This lesson follows a nanobody (a VHH, 124 residues) as it is edited against a HTH gntR-type domain-containing protein from Arthrobacter. Proteins of this family are typically bacterial transcription regulators that bind DNA through a helix-turn-helix domain. Every structure and outcome below is a computed prediction, and none has been tested at the bench. Residues are numbered sequentially along each chain, not by an antibody scheme.

Target sequence: MLIRLTPDNASPLHEQIAGAIRQGILEGSLVDGERLPAAKALGESLGVSLHTVLHAYQDLRGQGLIELRRGRGAVVTAPETASREHATRILDEAARQLAGLGLSTETTLALFRQRLDRGKAS

Starting design: QVQLVESGGGLVQPGGSLRLSCAASGFLIILYGMGWFRQDPGKEREFVAALQGFGDSTAYADSVKGRFTISRDNAKNTLYLQMNNPKPEDTAVYYCARGRSSKGAPSPESYKYWGQGTQVTVSS

The two are predicted to dock like this:
């Protein structure tokens, strides 16, 4: 592995690439409308397969964080700033309340995913 | 968590060469503007070189143009500054910085994360 993503990490390379891009979008460093590199060019630059980068881009598209346009490549579609900030405030309060319960991070995340999935089904 | 770790500083003679490295973690350097700055005690940080995200476009301070080269190795997630023919006035602490966006600019205000710095001393 030639990139400083965590190659001995259990996470697949496509998830590590997607995560790095997602972090940049959510912190506001990669802004709405900004173009990401073509997947082939990014794969060559990182020393990973085109398929790995396309998988990362497809994951980001599925999360609503980029668009993939024929001939235009990947374009950032950041969440509205007000919605992102509001969600952050909700999560900060929830995390503060949950810290007093003695639950592991892993258990807490599993519970939260279950609650999110239930909310979407209703 | 974003980290920038400079290395490669030290003592060098005028006319020699030295290569600074900046190992980045927690982000992909190809996505961001990256820069090298330097600072003498009691002075503001001075722009040295910048590299744009997503490409090979570079900019240099006039005082180092033709002598210093900024580059990156995207697979190693590492930024470099090759310092050829250093002069005593190049003596400073050198800092690696990650931009607030994909653009690299001469202004320190355009950078969000900074390394701890590495000392370069050019003997007189």
């Amino acid at each position: 592995m030639l990139i400083r993503l965590t190659p001995d990490n259990a996470s697949p390379l496509h998830e590590q690439i997607a995560g790095a891009i997602r972090q940049g979008i959510l912190e506001g460093s990669l802004v709405d409308g900004e173009r990401l590199p073509a997947a082939k060019a990014l794969g060559e630059s990182l020393g990973v397969s085109l398929h790995t980068v396309l998988h990362a881009y497809q994951d980001l598209r599925g999360q609503g964080l980029i668009e993939l346009r024929r001939g235009r490549g990947a374009v950032v579609t950041a969440p509205e700033t007000a919605s992102r900030e509001h969600a952050t405030r909700i999560l900060d309060e929830a995390a503060r309340q949950l810290a007093g319960l003695g639950l592991s991070t892993e258990t807490t995340l599993a519970l939260f995913r279950q609650r999110l999935d239930r909310g979407k089904a209703s | 968590q974003v980290q920038l770790v400079e290395s490669g500083g030290g003592l060098v003679q005028p006319g020699g060469s030295l290569r600074l490295s900046c190992a980045a973690s927690g982000f992909l350097i190809i996505l961001y503007g990256m820069g090298w700055f330097r600072q003498d005690p009691g002075k503001e940080r001075e722009f040295v070189a910048a590299l744009q995200g997503f490409g090979d476009s570079t900019a240099y301070a006039d005082s180092v143009k033709g002598r210093f080269t900024i580059s990156r190795d995207n697979a190693k997630n590492t930024l470099y500054l090759q310092m050829n023919n250093p002069k005593p006035e190049d003596t400073a602490v050198y800092y690696c910085a990650r931009g607030r966006s994909s653009k690299g600019a001469p202004s320190p205000e355009s950078y969000k994360y900074w390394g701890q710095g590495t000392q370069v001393t050019v003997s007189s």

In the starting model, CDR1 lies along a greasy patch of the target. The binder's Leu28 sits against the target's Leu5, Ala20 and Leu46, its Ile30 meets Leu42, and its Leu31 meets Leu30 and Pro37. Next to them, the binder's Tyr32 rests on the target's Ser29, and Phe54 in CDR2 covers Pro37.

CDR3 supplies most of the polar contacts. The binder's Arg98 and Lys112 both form salt bridges with the target's Glu27. Arg98 also hydrogen-bonds to Ser29, as does the backbone of Arg100, and Ser102 hydrogen-bonds to Glu34. From the framework, Asn74 touches the target's Ser45, Ala75 pairs with Ser45 backbone to backbone, and Asn77 touches Arg4.

Each round edits the current lead, meaning the best design so far, and is compared with it.

## Round 1: G26D, Y32D, F54L

Two CDR1 positions and one in CDR2 change together, and the modelled interaction gets much weaker. The lead is still the starting design. There, Gly26 only grazes the target's Gln23, Tyr32 rests on Ser29 and Phe54 covers Pro37. The variant has no reliably placed interface, so its new contacts can't be read. One likely contributor is Asp32, which puts a full charge where a neutral ring met Ser29, but the three edits can't be separated.

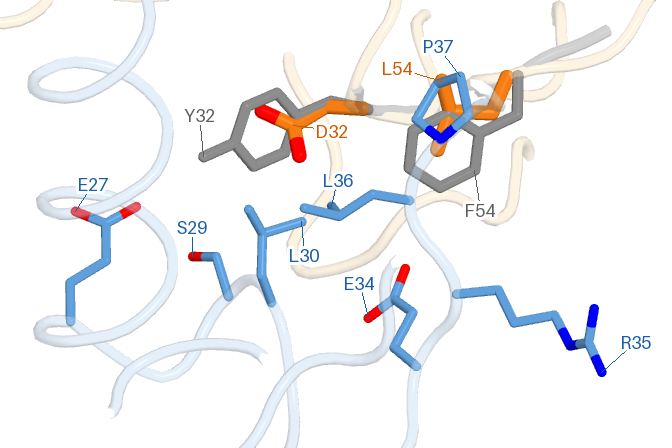
F54L and Y32D, with the variant laid onto the earlier design's pose, near the target's Ser29, Leu30 and Pro37; the old side chain is gray, the new one orange and the target's residues blue. Each close-up shows one of several predicted models, with close polar atoms joined by dashes; the text follows the consensus of the predictions, so the two can differ.

## Round 2: G26L, F54T, Y113K

This round edits CDR1, CDR2 and the end of CDR3, and predicted affinity holds steady, so the starting design stays in the lead. Leu26 reaches a little further than glycine, brushing the target's Leu5, Thr6 and Ala20 as well as Gln23. Thr54 loses the contact Phe54 had with Pro37, and Lys113 touches Glu27 as lightly as the tyrosine did. Nearby, the binder's Leu31 gains Ile21 while Leu28 lets go of Ala20. Small gains and losses may simply offset each other.

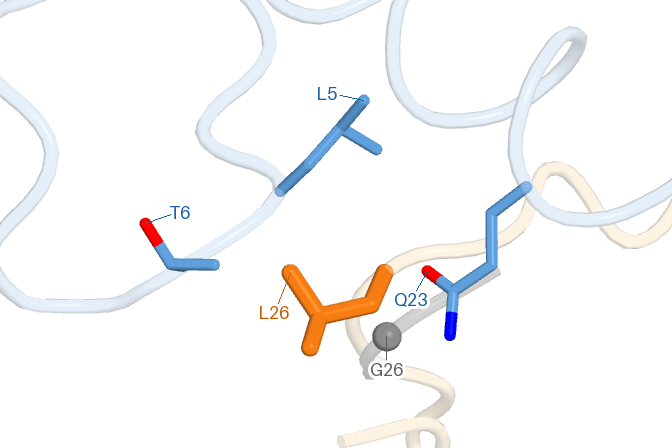
G26L beside the target's Leu5, Thr6 and Gln23.

## Round 3: G26R, Y32R, S102G

Arginine goes in at two CDR1 positions and glycine replaces Ser102 in CDR3. Predicted affinity falls sharply, and the lead doesn't change. Before the edits, Tyr32 sits on the target's Ser29 and Ser102 hydrogen-bonds to Glu34. Afterwards the model offers no trustworthy placement. Glycine has no side chain to bond with Glu34, and Arg32 again puts a charge beside Ser29. Either could contribute, but the combination hides which matters.

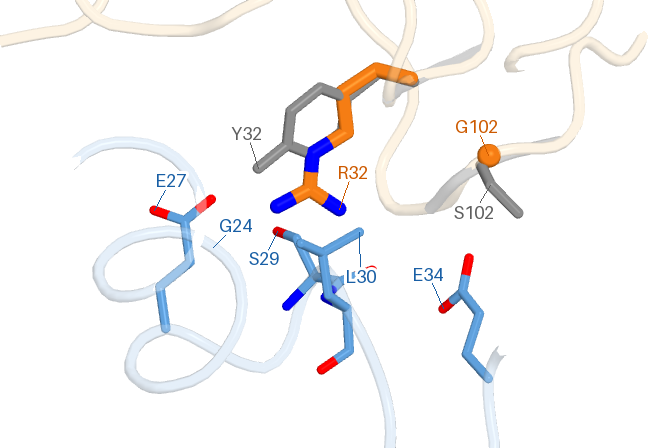
Y32R and S102G, with the variant laid onto the earlier design's pose, near the target's Ser29, Leu30 and Glu34.

## Round 4: R98F

A single edit in CDR3 swaps a positive side chain for an aromatic one, and the modelled interaction gets weaker. The starting design remains the lead. Arg98 had both a salt bridge to the target's Glu27 and a hydrogen bond to Ser29, while Phe98 keeps no lasting contact with the target. Leu28 picks up Ile3, which doesn't make up the difference. The likely reason is charge: phenylalanine is neutral and can't pair with Glu27.

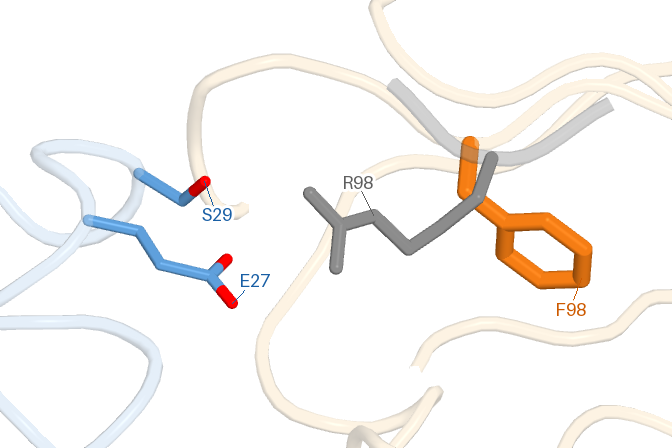
R98F beside the target's Glu27 and Ser29.

## Round 5: L31F, S101R, S102T

One CDR1 residue and two neighbors in CDR3 change, with no real shift in predicted affinity, so the lead stays put. Phe31 spreads over the target's Ile21, Leu36, Pro37 and Leu42, where Leu31 had touched Leu30 and Pro37. Arg101 settles against Val31, having only skimmed Ser29 as a serine. Thr102 loses the hydrogen bond to Glu34 and keeps only a light touch there and on Leu30. The extra greasy contact may be balanced by the lost polar one.

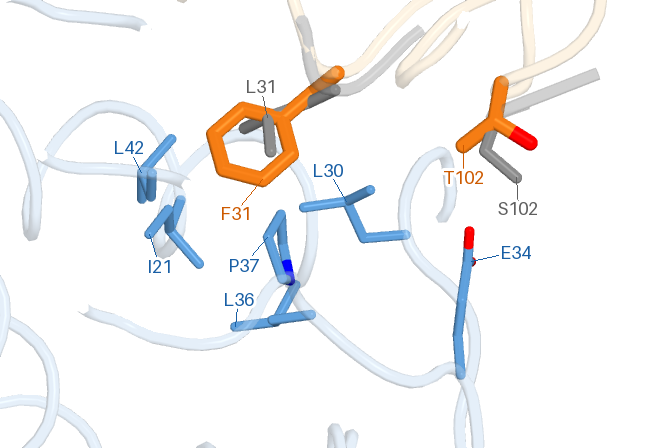
L31F and S102T near the target's Ile21, Leu30, Glu34, Leu36, Pro37 and Leu42.

## Round 6: L28F, Y113L

Leu28 in CDR1 becomes a larger aromatic, and Tyr113 in CDR3 becomes a leucine. The modelled interaction gets far weaker, and the starting design still leads. Leu28 had been nestled among the target's Leu5, Ala20 and Leu46, while Tyr113 only skimmed Glu27. No dependable interface is predicted for the variant. Phenylalanine may be too bulky for a spot that leucine fills, but Y113L came along with it, so the cause stays open.

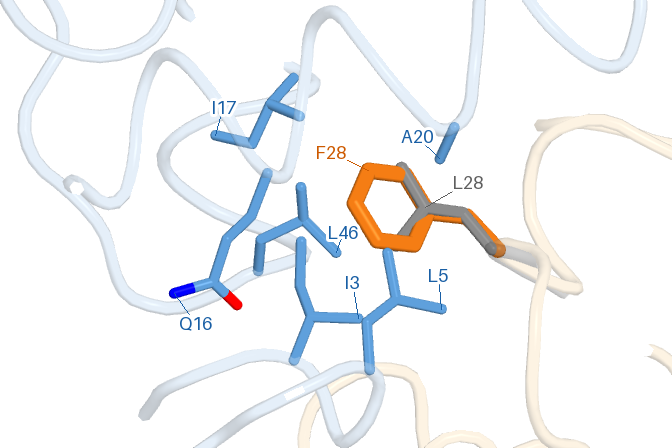
L28F among the target's Leu5, Ile17, Ala20 and Leu46.

## Round 7: Y32W

Here Tyr32 in CDR1 is edited alone, to the largest aromatic residue. Predicted affinity drops steeply, and the lead is unchanged. Tyr32 rests on the target's Ser29, but with Trp32 the model can't settle on an interface. Since the ring is kept, aromaticity alone is evidently not enough in the model. Tryptophan's extra size is a plausible culprit.

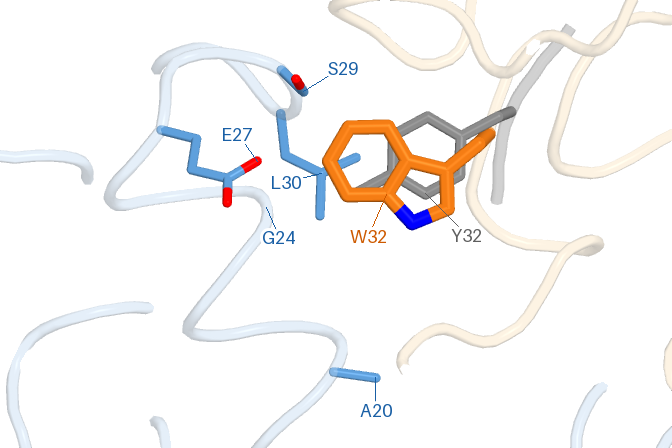
Y32W near the target's Ala20, Glu27, Ser29 and Leu30.

## Round 8: R100L, K112Y

Two positive side chains in CDR3 become neutral, and the modelled interaction gets weaker, leaving the starting design in front. Arg100 had used its backbone to hydrogen-bond to the target's Ser29, whereas Leu100 merely brushes Gly28 and Ser29. Lys112 had a salt bridge to Glu27, and Tyr112 has no lasting contact. Leu31 gains Ile21. Losing a positive charge opposite Glu27 probably hurts, though the two edits aren't tested apart.

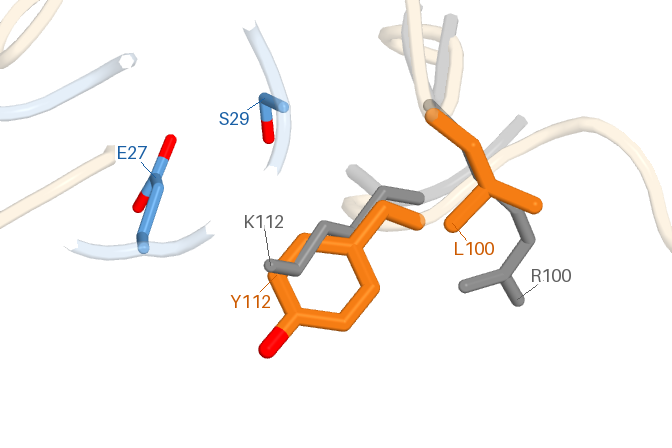
R100L and K112Y near the target's Glu27 and Ser29.

## Round 9: I30M, S102A

A CDR1 isoleucine becomes methionine and Ser102 becomes alanine. Predicted affinity is about level, so the lead is kept. Met30 extends from the target's Leu42 to Ser45 and Leu46, while Ala102 swaps the hydrogen bond to Glu34 for a faint touch. Elsewhere, Leu28 gains Ile21, Tyr113 settles on Glu27, and Lys112 hydrogen-bonds to Glu27's backbone. Methionine's longer side chain plausibly explains the wider reach, which may offset what Ala102 loses.

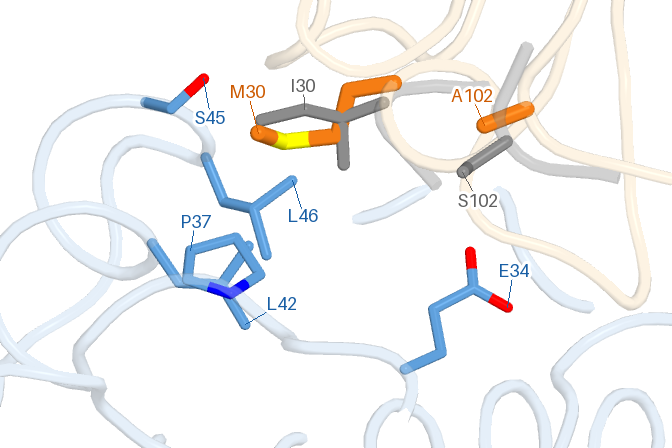
I30M and S102A near the target's Glu34, Leu42, Ser45 and Leu46.

## Round 10: I30V, R98N, R100N

One CDR1 residue shrinks and two CDR3 arginines become asparagine. The modelled interaction weakens, and the lead stands. Val30 only grazes the target's Leu42, Ser45 and Leu46. Asn98 holds neither Glu27 nor Ser29, and Asn100 loses its backbone hydrogen bond to Ser29. New hydrogen bonds from Asn74 to Ser45 and from Lys112 to Glu27's backbone don't rescue it. The missing charge at 98 is a reasonable suspect, since R98F alone also weakened the model, but the other edits may share the blame.

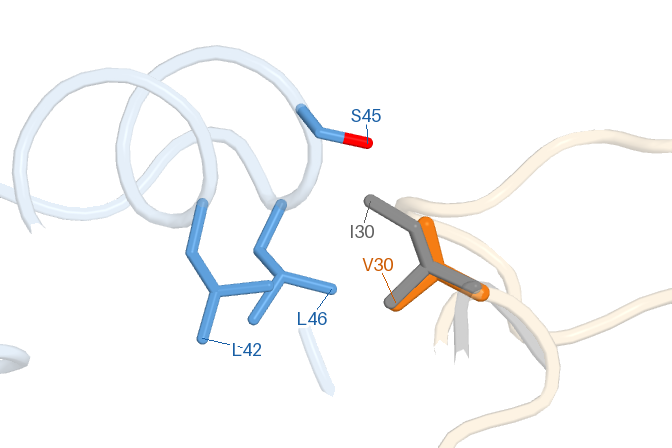
I30V near the target's Leu42, Ser45 and Leu46.

## Round 11: G26S, Y113H

Small Gly26 becomes serine in CDR1, and Tyr113 becomes histidine in CDR3. Predicted affinity stays about where it was, as does the lead. Ser26 lightly touches the target's Arg4, Leu5 and Gln23, and His113 loses the faint contact with Glu27. Leu31 trades Pro37 for Ile21, and Lys112 drops its salt bridge to Glu27. The contacts don't explain why that last loss costs so little.

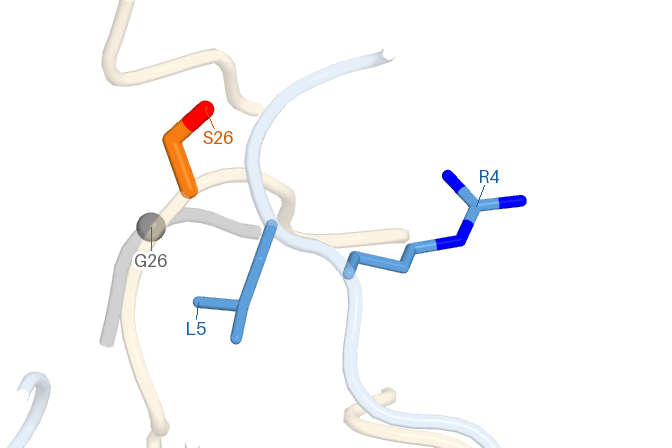
G26S beside the target's Arg4 and Leu5.

## Round 12: G26Y, G104L

Two glycines, one in CDR1 and one in CDR3, gain large side chains. The modelled interaction gets stronger, and this variant becomes the current lead. Tyr26 now lies against the target's Leu5 and Thr6, where Gly26 barely reached Gln23. Leu104, like the glycine before it, has no lasting contact. Leu28 gives up Leu5, and Lys112 loses its salt bridge to Glu27. The contacts point to Tyr26's large ring as the likelier source of the gain, but G104L was not tested separately.

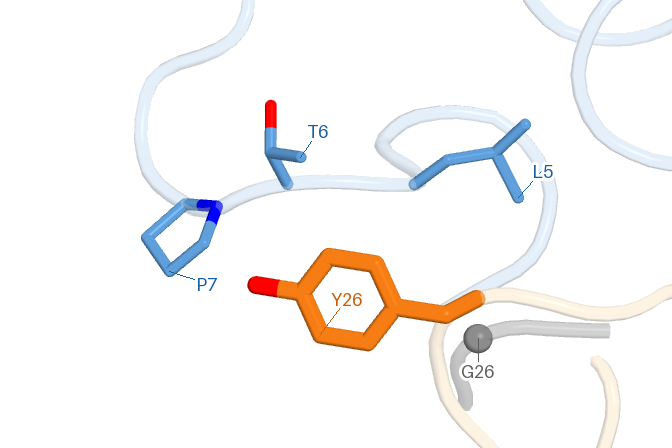
G26Y beside the target's Leu5, Thr6 and Pro7.

## Round 13: S102G

Starting from the new lead, Ser102 in CDR3 loses its side chain. Predicted affinity hardly moves, and the lead carrying Tyr26 and Leu104 is kept. In that lead, Ser102 only grazes the target's Glu34, and Gly102 doesn't touch it at all. Tyr26 gains a backbone-to-backbone hydrogen bond with Leu5, and Leu28 regains Leu5 but loses Ala20, while Ile30 lets go of Leu42. With so light a contact at the start, removing the side chain had little to cost.

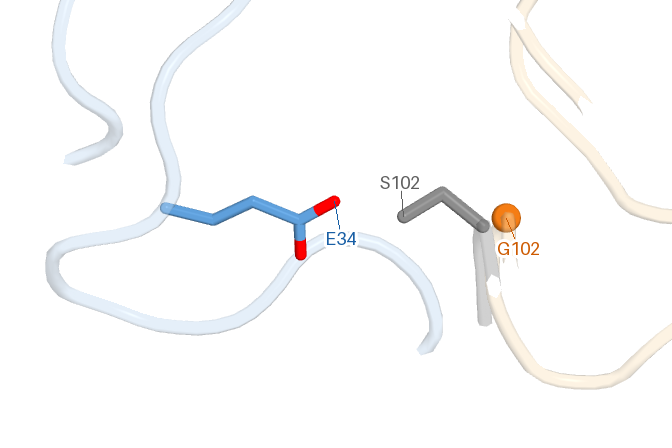
S102G beside the target's Glu34.

## Round 14: F54P

Phe54 in CDR2 becomes proline, on its own. Predicted affinity rises, and the variant takes over as the current lead. In the previous lead, Phe54 covers the target's Pro37 and Ala41, and Pro54 holds neither. The gains are in CDR1: Tyr26 pairs with Leu5 backbone to backbone and reaches Pro7, and Leu28 recovers Leu5 while losing Ala20. The contacts at position 54 don't explain the improvement, and how the edit is linked to CDR1 remains unclear.

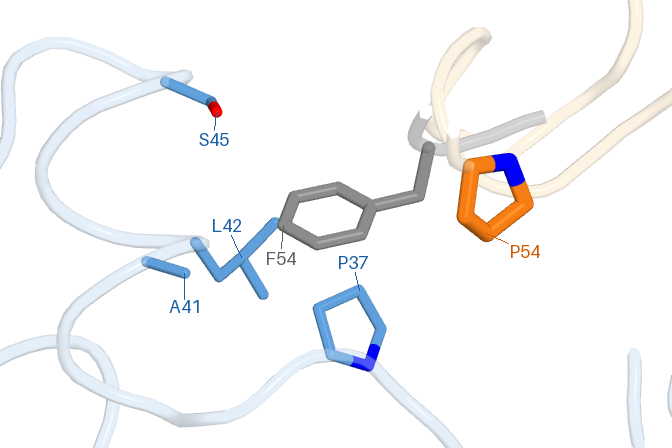
F54P near the target's Pro37, Ala41, Leu42 and Ser45.

## Round 15: R98K

One positive residue replaces another in CDR3. The modelled interaction gets weaker, and the F54P design remains the lead. Lys98 keeps the salt bridge to the target's Glu27 but loses the hydrogen bond Arg98 made to Ser29. That lost bond is the likely cost, since the charge is unchanged.

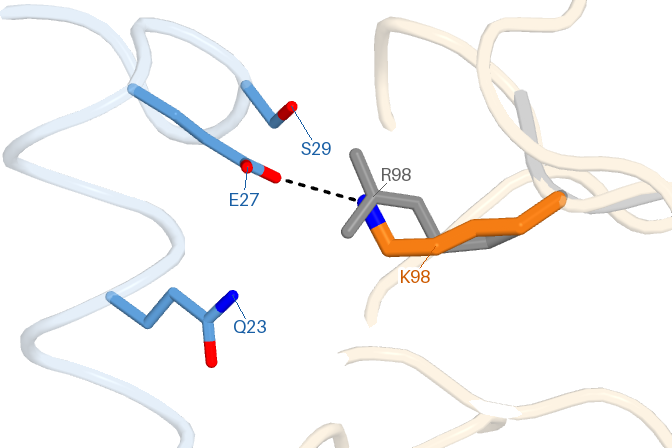
R98K near the target's Gln23, Glu27 and Ser29.

## Round 16: Y32H, R98K, S102T

The same lysine returns, now with histidine at 32 in CDR1 and threonine at 102 in CDR3. Predicted affinity rises, and this variant becomes the current lead. His32 hydrogen-bonds to the target's Ser29 and stays against Leu30, where Tyr32 had touched both without that bond. Lys98 now has both the salt bridge to Glu27 and the hydrogen bond to Ser29. Thr102 keeps Ser102's hydrogen bond to Glu34 and adds direct packing there. Histidine's smaller, polar ring may suit Ser29 well, but the three edits share the credit.

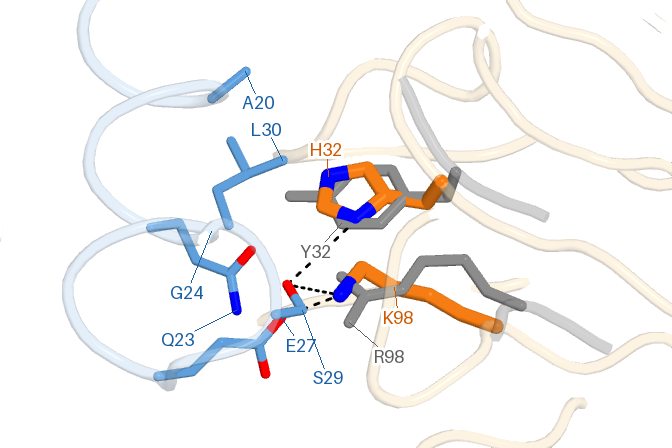
Y32H and R98K near the target's Glu27, Ser29 and Leu30.

## The design that comes out ahead

The overall best is the Round 16 variant. It carries G26Y, Y32H, F54P, R98K, S102T and G104L, and its modelled interaction is far stronger than the starting design's, with a confidently predicted interface.

Final design: QVQLVESGGGLVQPGGSLRLSCAASYFLIILHGMGWFRQDPGKEREFVAALQGPGDSTAYADSVKGRFTISRDNAKNTLYLQMNNPKPEDTAVYYCAKGRSTKLAPSPESYKYWGQGTQVTVSS

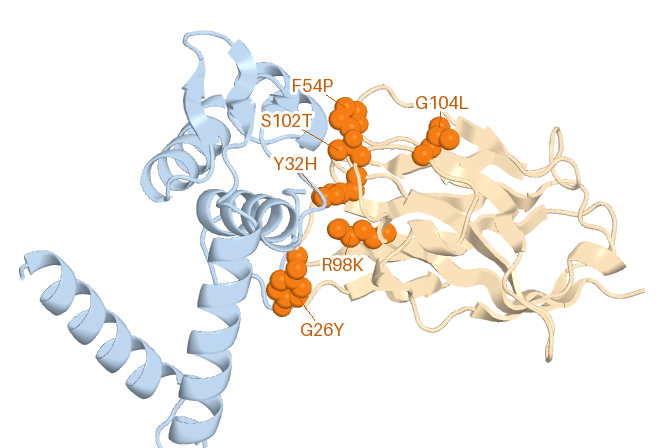
The whole final complex, with the target in pale blue, the binder in pale orange and the side chains that differ from the start as orange spheres.

## What this target wants from a binder

The predictions favor a greasy CDR1 laid against the target's Leu5, Ile21, Leu42 and Leu46. Leucine serves well at 28, and the one larger replacement came with a collapse, though in company. Position 30 accepts isoleucine or methionine, while valine appeared only in a weaker combination. Position 31 tolerates leucine or phenylalanine. At 26, a large aromatic looks best: tyrosine reaches Leu5, Thr6 and Pro7, while leucine and serine change little. Aspartate and arginine there appeared only in failed combinations that also altered position 32.

Position 32 is the most sensitive. It favors a neutral or mostly neutral ring of moderate size beside Ser29, tyrosine or histidine. Tryptophan alone is heavily penalized, and both charged replacements sat in variants that fared badly.

In CDR3, the predictions favor a positive side chain at 98 that can pair with Glu27 and also hydrogen-bond to Ser29. Arginine does both, and lysine did so only alongside Y32H and S102T. Neutral residues at 98 are best avoided. A lysine at 112 also pairs with Glu27, but that salt bridge came and went without a consistent effect. Position 102 is forgiving, with threonine present in the best design. At 54, the phenylalanine is dispensable and proline is favored, for reasons the contacts leave open.